Designing a minibinder against a trafficking protein particle complex subunit

How can a small helical protein grip a surface that mixes greasy side chains with charges of both signs? The site on this trafficking protein particle complex subunit, from Protostomia, is mostly helical, with leucines and phenylalanines lying among acidic and basic residues. A binder has to cover the nonpolar parts without leaving the charges short of water or a partner.

Target sequence: MSKQTKFPMGIDSKKISGELFTLTYGALVAELLRDLESPLAVNRQLDKMGYNIGLRLADDLLAKNSQIQRCTDMHQVADVLAKVALRSYLGVTAQVSNWNARNDEFSLVLESNPLAEFVEVPPELAQDLRYSQILCGAIRGALEMMHMEVQTFILQEHSQSVEIRVKFIRILEESVPPGDD

Starting binder, 71 residues: RAREREDREVALYERMREAFQRKRRELAENGGASPETARLYRSLLREGMDFMREVFPGDEDFDALFARVGR

In silico complex, binder last:
Amino acid sequence: MSKQTKFPMGIDSKKISGELFTLTYGALVAELLRDLESPLAVNRQLDKMGYNIGLRLADDLLAKNSQIQRCTDMHQVADVLAKVALRSYLGVTAQVSNWNARNDEFSLVLESNPLAEFVEVPPELAQDLRYSQILCGAIRGALEMMHMEVQTFILQEHSQSVEIRVKFIRILEESVPPGDD
Amino acid sequence: RAREREDREVALYERMREAFQRKRRELAENGGASPETARLYRSLLREGMDFMREVFPGDEDFDALFARVGR
Repeated sequence: MSKQTKFPMGIDSKKISGELFTLTYGALVAELLRDLESPLAVNRQLDKMGYNIGLRLADDLLAKNSQIQRCTDMHQVADVLAKVALRSYLGVTAQVSNWNARNDEFSLVLESNPLAEFVEVPPELAQDLRYSQILCGAIRGALEMMHMEVQTFILQEHSQSVEIRVKFIRILEESVPPGDD
Repeated sequence: RAREREDREVALYERMREAFQRKRRELAENGGASPETARLYRSLLREGMDFMREVFPGDEDFDALFARVGR
């Protein structure tokens, strides 16, 4: 029978859009490395860009998926990120793993990192440059729009894979109760 | 109009993929991309950012990102 090795219905269009994005991303990283001359500065810039993108993606995701409500549980958050958000914007799903004992930290593992395909990392920068840092920013920004403050960072980044660590910090206040405002 | 947008998208994709391969060849053969290839790559980055704005209309932060990349 036909095996799902391809996605014929509209998948060529989504594949081209995804590869166009990743080609653009590779060019962006190359330009930032040229402009900023420090891989750590590039990481910070990618994180900032990701944060701003994430703020807008959260609005877009919720508008297009009205059944998604604010998540109140880190397992729900992890599932939305791994299976809905990453699929909608990168065309991949991630595995959720490495939960800590308190269930407030987890990893998102992308075994086929689409951002890596067209990024060229000089070997001397490989220890310091984290070209997937834009994803960390985007996750942080998106969750902030969903009233969750998190810390995100790259735990491991290889030529084809990335592991992103997500650590819950706190729920951001809604306005109706008297909070510490 | 959807077909015309799709055709432009494919054309941009092919141009960017070719530019990437050219950059890789020049790096392997000459230790770095030529100024012509570098200018082409930068020009295609701007076109790619413009494509991203079409996907996310009304995102004013892409304008700020684009200006920062372009200096």

All structures and outcomes here are computed predictions, and none has been confirmed by experiment. Each candidate is made from the running best, initially the starting binder, and compared with it. Changes are always to the binder, and target residues are marked as such.

1. What does E9->V/Y13->K/M16->I/D61->K do to predicted binding? In helix 1, E9 hydrogen-bonds to target S17, Y13 packs on target I16 and L23 and hydrogen-bonds to target E19, and M16 covers target L23 and T24. In helix 3, D61 touches target N52. Result: it impairs it. No reliable bound arrangement emerges. Valine cannot make the glutamate's hydrogen bonds and lysine lacks the tyrosine's ring, so helix 1 may lose its grip.

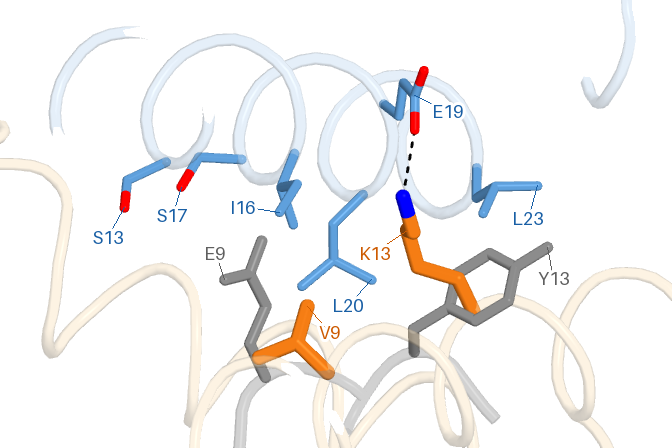
Y13->K and E9->V near target I16, S17, E19 and L23, with old side chains gray, new ones orange and target residues blue. These views use one predicted model apiece and draw its polar contacts as dashes; the text goes by what most predictions agree on, which may be fewer bonds.

2. Does E9->S/Y41->F/F51->Y/L65->A make the modelled association less stable? E9 bonds to target S17, Y41 and F51 of helix 2 rest on target A27 and L20 respectively, and L65 meets target M49. Result: yes, it is predicted to be less stable, and its geometry is uncertain. Serine and alanine may be too short to reach the old partners, though no single change can be blamed.

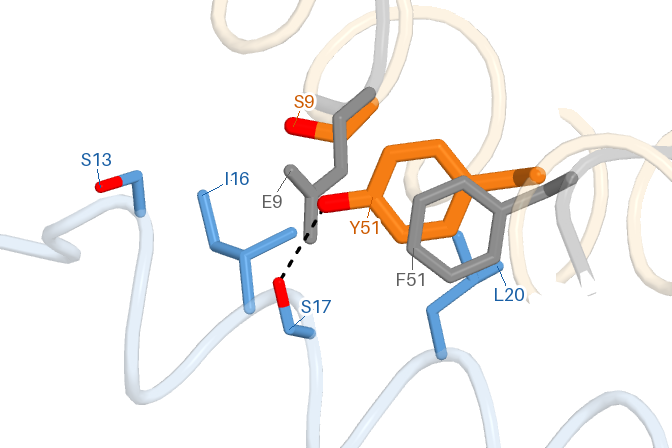
E9->S and F51->Y beside target I16, S17 and L20.

3. Does M16->L/E18->A/F20->R/G48->S help or hurt? M16 packs on target L23 and T24, E18 has no steady partner, F20 lies against target L23, F118 and E120, and G48 in helix 2 grazes target T24. Result: it helps predicted binding greatly and becomes the running best. L16 keeps the methionine's contacts and A18 stays uninvolved. R20 still packs on target F118 and adds a salt bridge to target E120, which binder K23 gives up. S48 hydrogen-bonds to target T24. These well-matched polar partners plausibly explain the gain, although neither is tested alone.

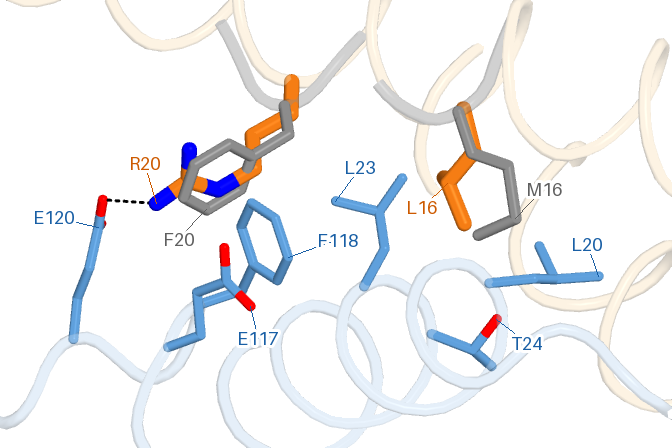
F20->R and M16->L among target L23, T24, F118 and E120.

4. Is Y41->M/M52->S/R68->K an upgrade? Y41 sits on target A27, M52 in the loop after helix 2 spans target L20, F21 and T24, and R68 touches target L36. Result: no, a large predicted downgrade. The binder shifts, M41 finds no steady partner, and S52 only brushes target F21. K68 gains a salt bridge to target D35, but binder D59 loses its own to target R56. The lost nonpolar packing probably matters most.

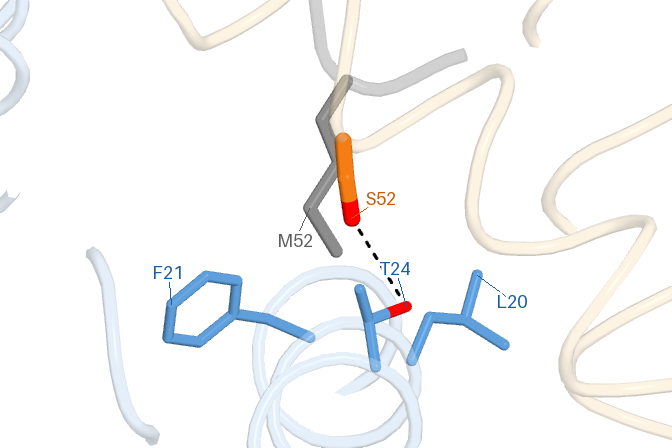
M52->S next to target L20, F21 and T24.

5. Is R20->Y/Y41->K/V55->L an improvement over the running best? R20 engages target F118 and E120, Y41 packs on target A27, and V55 in the loop skims target I16. Result: no, a big step backward in predicted binding, with no dependable placement. Tyrosine cannot form the salt bridge, and lysine brings a charge to a nonpolar contact. Either could be costly.

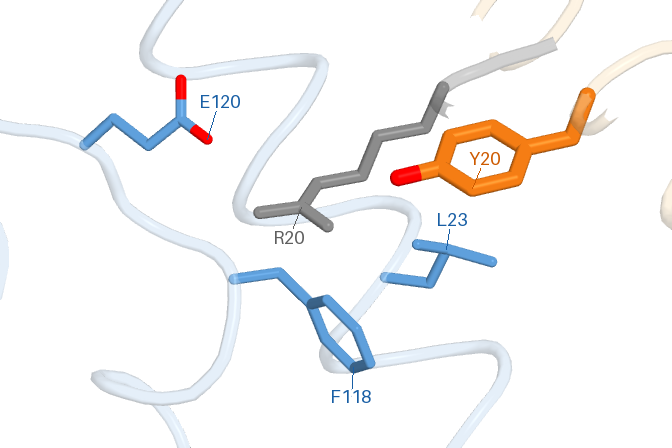
R20->Y laid onto the earlier design's pose, near target L23, F118 and E120.

6. How does R17->A/P57->L/D59->P affect predicted binding? R17 lightly touches target L23. In the loop, P57 grazes target R56 and D59 forms a salt bridge with it. Result: it impairs binding severely in the model, which cannot place the binder with confidence. Besides removing the salt bridge, moving a proline changes where the backbone is constrained and may reshape the loop.

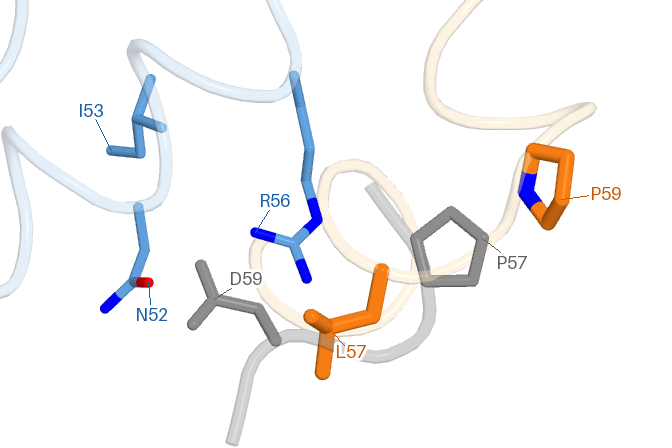
D59->P and P57->L laid onto the earlier design's pose, by target N52, I53 and R56.

7. Does S48->L/M49->W/D59->Y/F62->M make the association less stable? S48 hydrogen-bonds to target T24, binder M49 packs on target L28, D59 pairs with target R56, and F62 meets target M49 and I53. Result: yes, it is predicted to be far less stable, with no trustworthy arrangement. The polar partners of target T24 and R56 are gone, and the bulkier leucine and tryptophan may crowd helix 2 away from the surface.

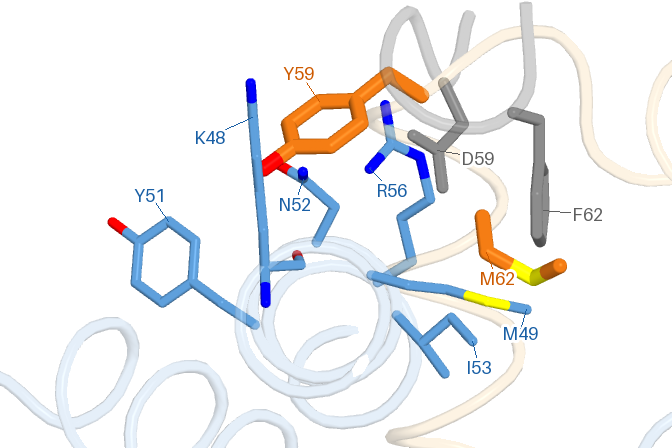
D59->Y and F62->M laid onto the earlier design's pose, near target M49, N52, I53 and R56.

8. Does E14->P/M52->Y help or hurt? E14 makes no lasting target contact, while M52 covers target L20, F21 and T24. Result: it hurts predicted binding. Y52 packs on target F21 and hydrogen-bonds to its backbone, but leaves the other partners. The binder shifts, and R42 loses a salt bridge to target D35. A rigid ring may fit less well than flexible methionine, and proline may also distort helix 1.

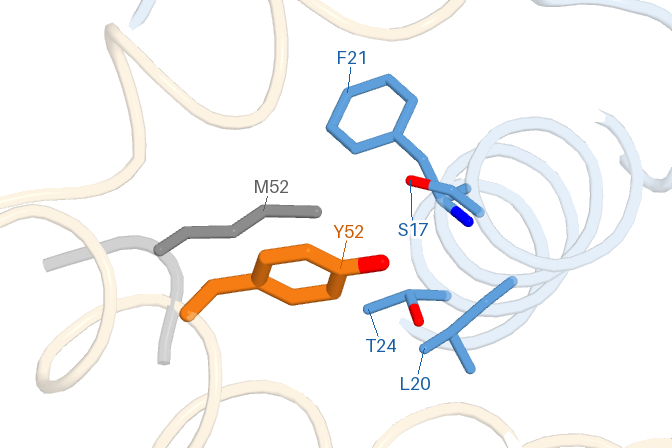
M52->Y beside target S17, L20, F21 and T24.

9. Is E14->R/D61->E/F66->L an upgrade? Neither E14 nor F66 steadily touches the target, while D61 packs on target K48 and hydrogen-bonds to target N52. Result: yes, a predicted upgrade, and all three changes are carried forward. E61 forms a salt bridge with target K48, L66 grazes target L28, and R14 remains free. The binder shifts, bringing V55 and F56 onto target F21 while D59 leaves target R56. Glutamate's longer reach and the new loop packing may both contribute.

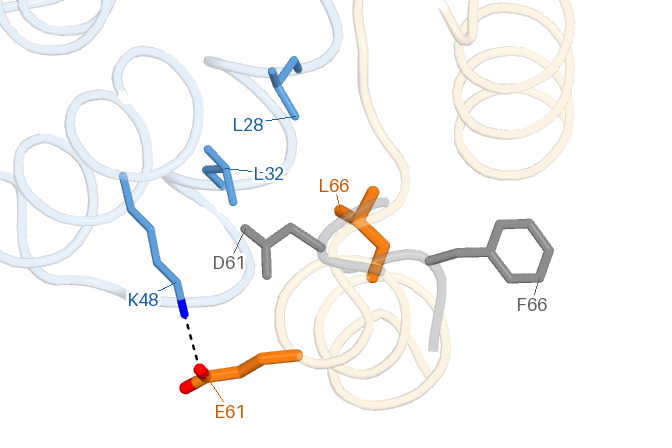
D61->E and F66->L, with the old binder laid onto the new pose, near target L28, L32 and K48.

10. Does R17->F/R20->E improve on the running best? Both arginines now pack on target F118, and R20 also pairs with target E120. Result: no, it is a major step backward in the prediction, and no convincing complex forms. E20 would set one acid against another, so repulsion is a likely cause, though F17 may share the blame.

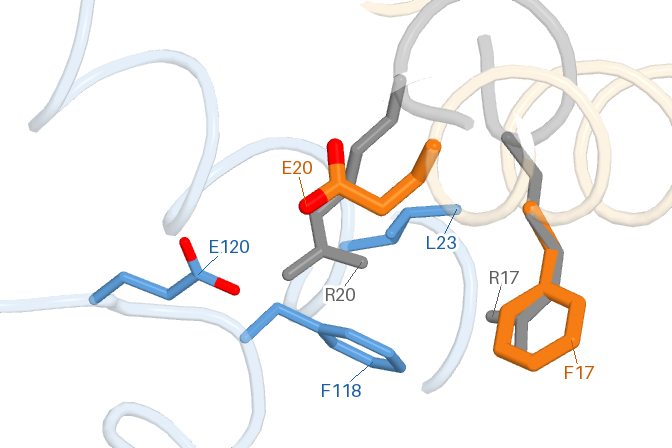
R20->E and R17->F near target L23, F118 and E120.

11. What does R20->Y/R42->V/S48->Q/F51->Y do to predicted binding? R20 pairs with target E120, R42 pairs with target E31 and D35, S48 bonds to target T24, and F51 rests on target L20. Result: it impairs it badly, leaving the binder's position unresolved. Removing both arginines probably strips the acidic patches of their partners, and glutamine may be too long for the serine's place.

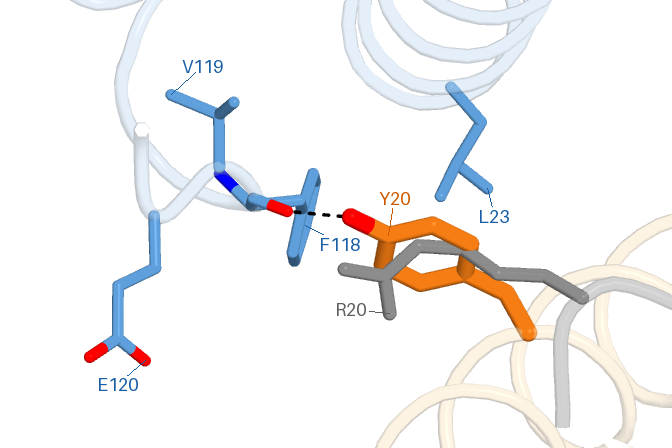
R20->Y near target L23, F118, V119 and E120.

12. Does M49->V/F51->L/D59->E/E61->R make the association less stable? Binder M49 and F51 pack on target L28 and L20 respectively, while D59 and E61 both form salt bridges with target K48. Result: yes, much less stable in the model. The binder shifts, with V49 only brushing target T24 and L51 only brushing target L20. E59 hydrogen-bonds to target N52, and R61 lies against target K48 and M49. Thinner packing and the loss of the lysine's acidic partners are the likely costs.

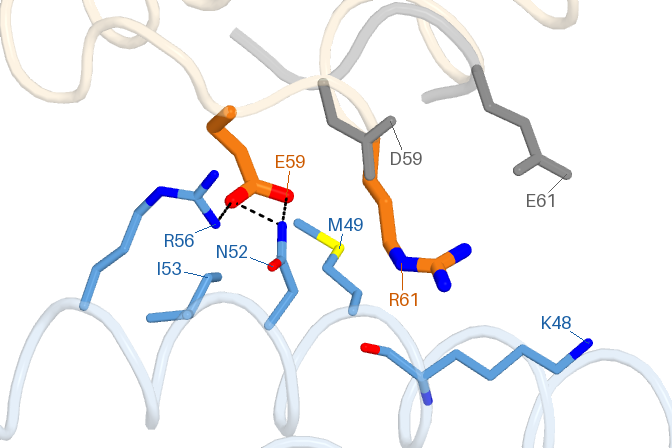
E61->R and D59->E, with the old binder laid onto the new pose, around target K48, M49 and N52.

13. Does Y13->D/R17->H/R24->P help or hurt? Along helix 1, Y13 packs on target E19, L20 and L23, R17 on target F118, and R24 forms a salt bridge with target E120. Result: it hurts predicted binding greatly, and no firm placement is found. Aspartate would trade a broad ring for a charge beside target E19, while proline removes a salt bridge and may break the helix.

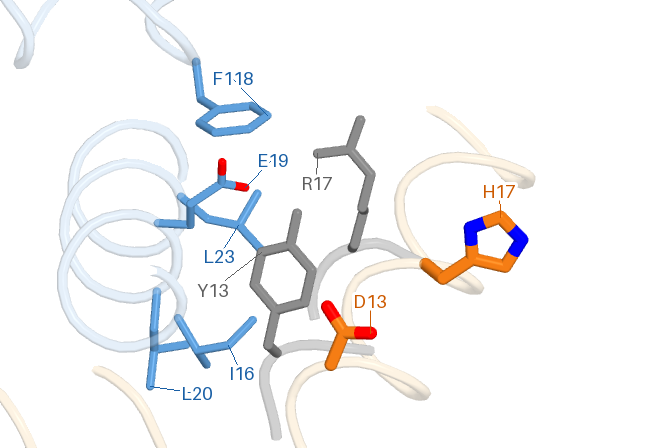
Y13->D and R17->H laid onto the earlier design's pose, near target E19, L20, L23 and F118.

14. Is R24->D/V69->A an upgrade? R24 pairs with target E120, and V69, near the binder's end, touches target D35. Result: no, a steep predicted downgrade. D24 sits close to the like charge of target E120, and A69 has no steady contact. Binder R20 gains a hydrogen bond to the backbone of target F118, but V55 leaves target F21. Turning attraction into repulsion is the simplest explanation.

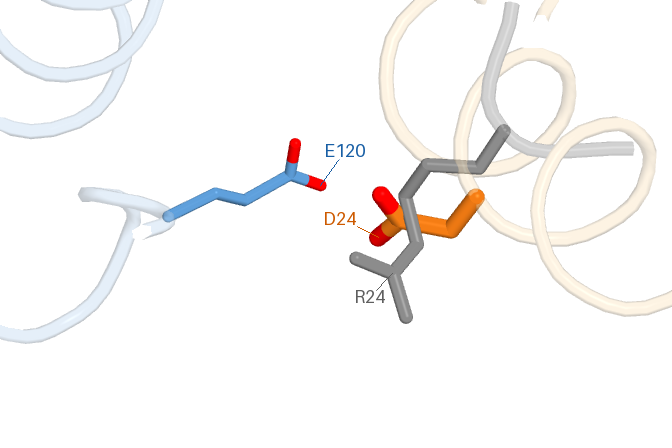
R24->D beside target E120.

15. Is R1->S/L27->I an improvement over the running best? Neither R1, at the start of the chain, nor L27 in helix 1 steadily touches the target. Result: yes, predicted binding improves, and both changes are kept. The new residues also stay clear of the target, so the contacts do not explain the gain.

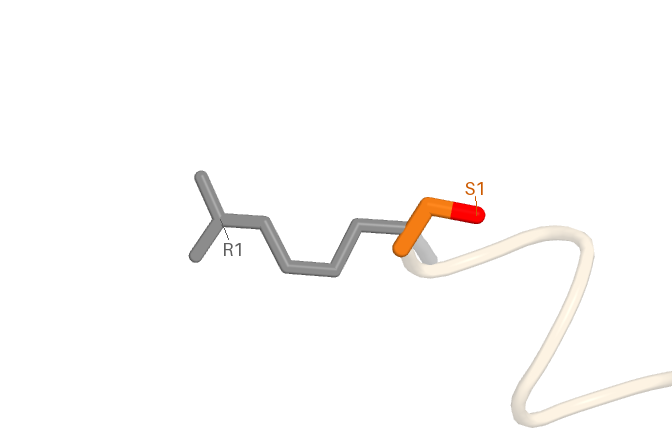
R1->S, with no target residue close enough to be drawn.

16. What does M52->A/P57->E do to predicted binding? M52 covers target L20, F21 and T24, and P57 now packs on target N52, I53 and R56. Result: it impairs it. A52 merely grazes target F21, and E57 grazes target R56 without forming a salt bridge. Binder F56 picks up target I53 and I134, but this apparently cannot replace the packing lost from the loop.

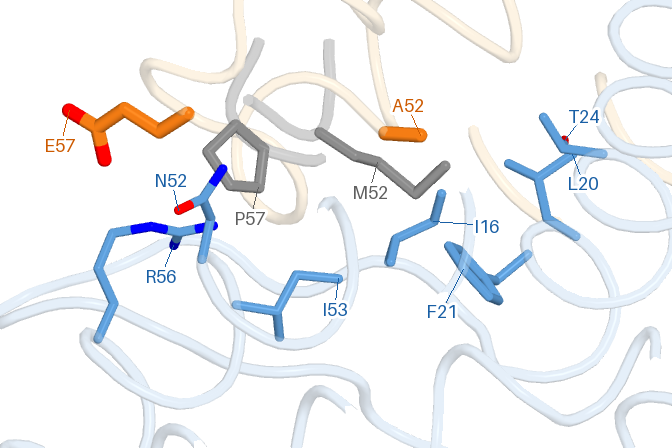
M52->A and P57->E among target L20, F21, T24, N52, I53 and R56.

17. Does L16->M/R42->K/F56->Y/D59->N make the association less stable? L16 packs on target L23 and T24, and R42 pairs with target E31 and D35. F56 nestles among target F21, T24, L28 and M49, and D59 touches target K48. Result: yes, predicted stability falls sharply. The binder shifts. M16 keeps the leucine's contacts, K42 holds target E31 but loses target D35, N59 skims target I53, and Y56 has no steady partner. Its hydroxyl may be unwelcome in that largely nonpolar patch.

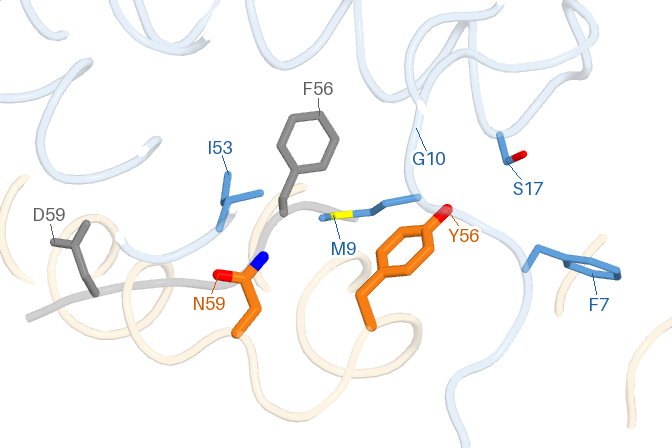
F56->Y and D59->N, with the old binder laid onto the new pose, near target F7, M9, G10, S17 and I53.

The best design overall is candidate 15, which carries M16->L/E18->A/F20->R/G48->S, then E14->R/D61->E/F66->L, then R1->S/L27->I. It is predicted to bind far better than the starting binder, and its interface is modelled with confidence.

Final sequence: SAREREDREVALYRRLRAARQRKRREIAENGGASPETARLYRSLLRESMDFMREVFPGDEEFDALLARVGR

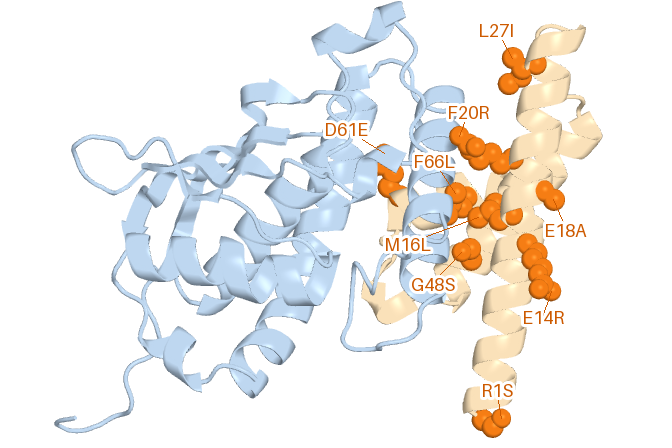
The final complex, with the target pale blue, the binder pale orange and side chains that differ from the start shown as orange spheres.

So what does this target want? Every candidate combines changes, so the preferences at single positions remain inferences. The predictions favor a nonpolar center, in which binder L12, Y13, L16 and F51 cover target L20 and L23, while Y41, L45, M49 and F62 cover the stretch around target A27 and L28. In the loop, they favor flexible M52 and aromatic F56 against target F21, with P57 packed on target I53. Small, polar S48 suits target T24, and E9 supplies hydrogen bonds to target S17.

Around that center, the predictions favor opposite charges: arginines at binder positions 20 and 24 for target E120, arginine at 42 for target E31 and D35, and glutamate at 61 for target K48. They disfavor acids facing target E120, a base at position 61, larger side chains at 48, smaller ones at 49, 51 or 52, tyrosine at 51, 52 or 56, and prolines within helix 1.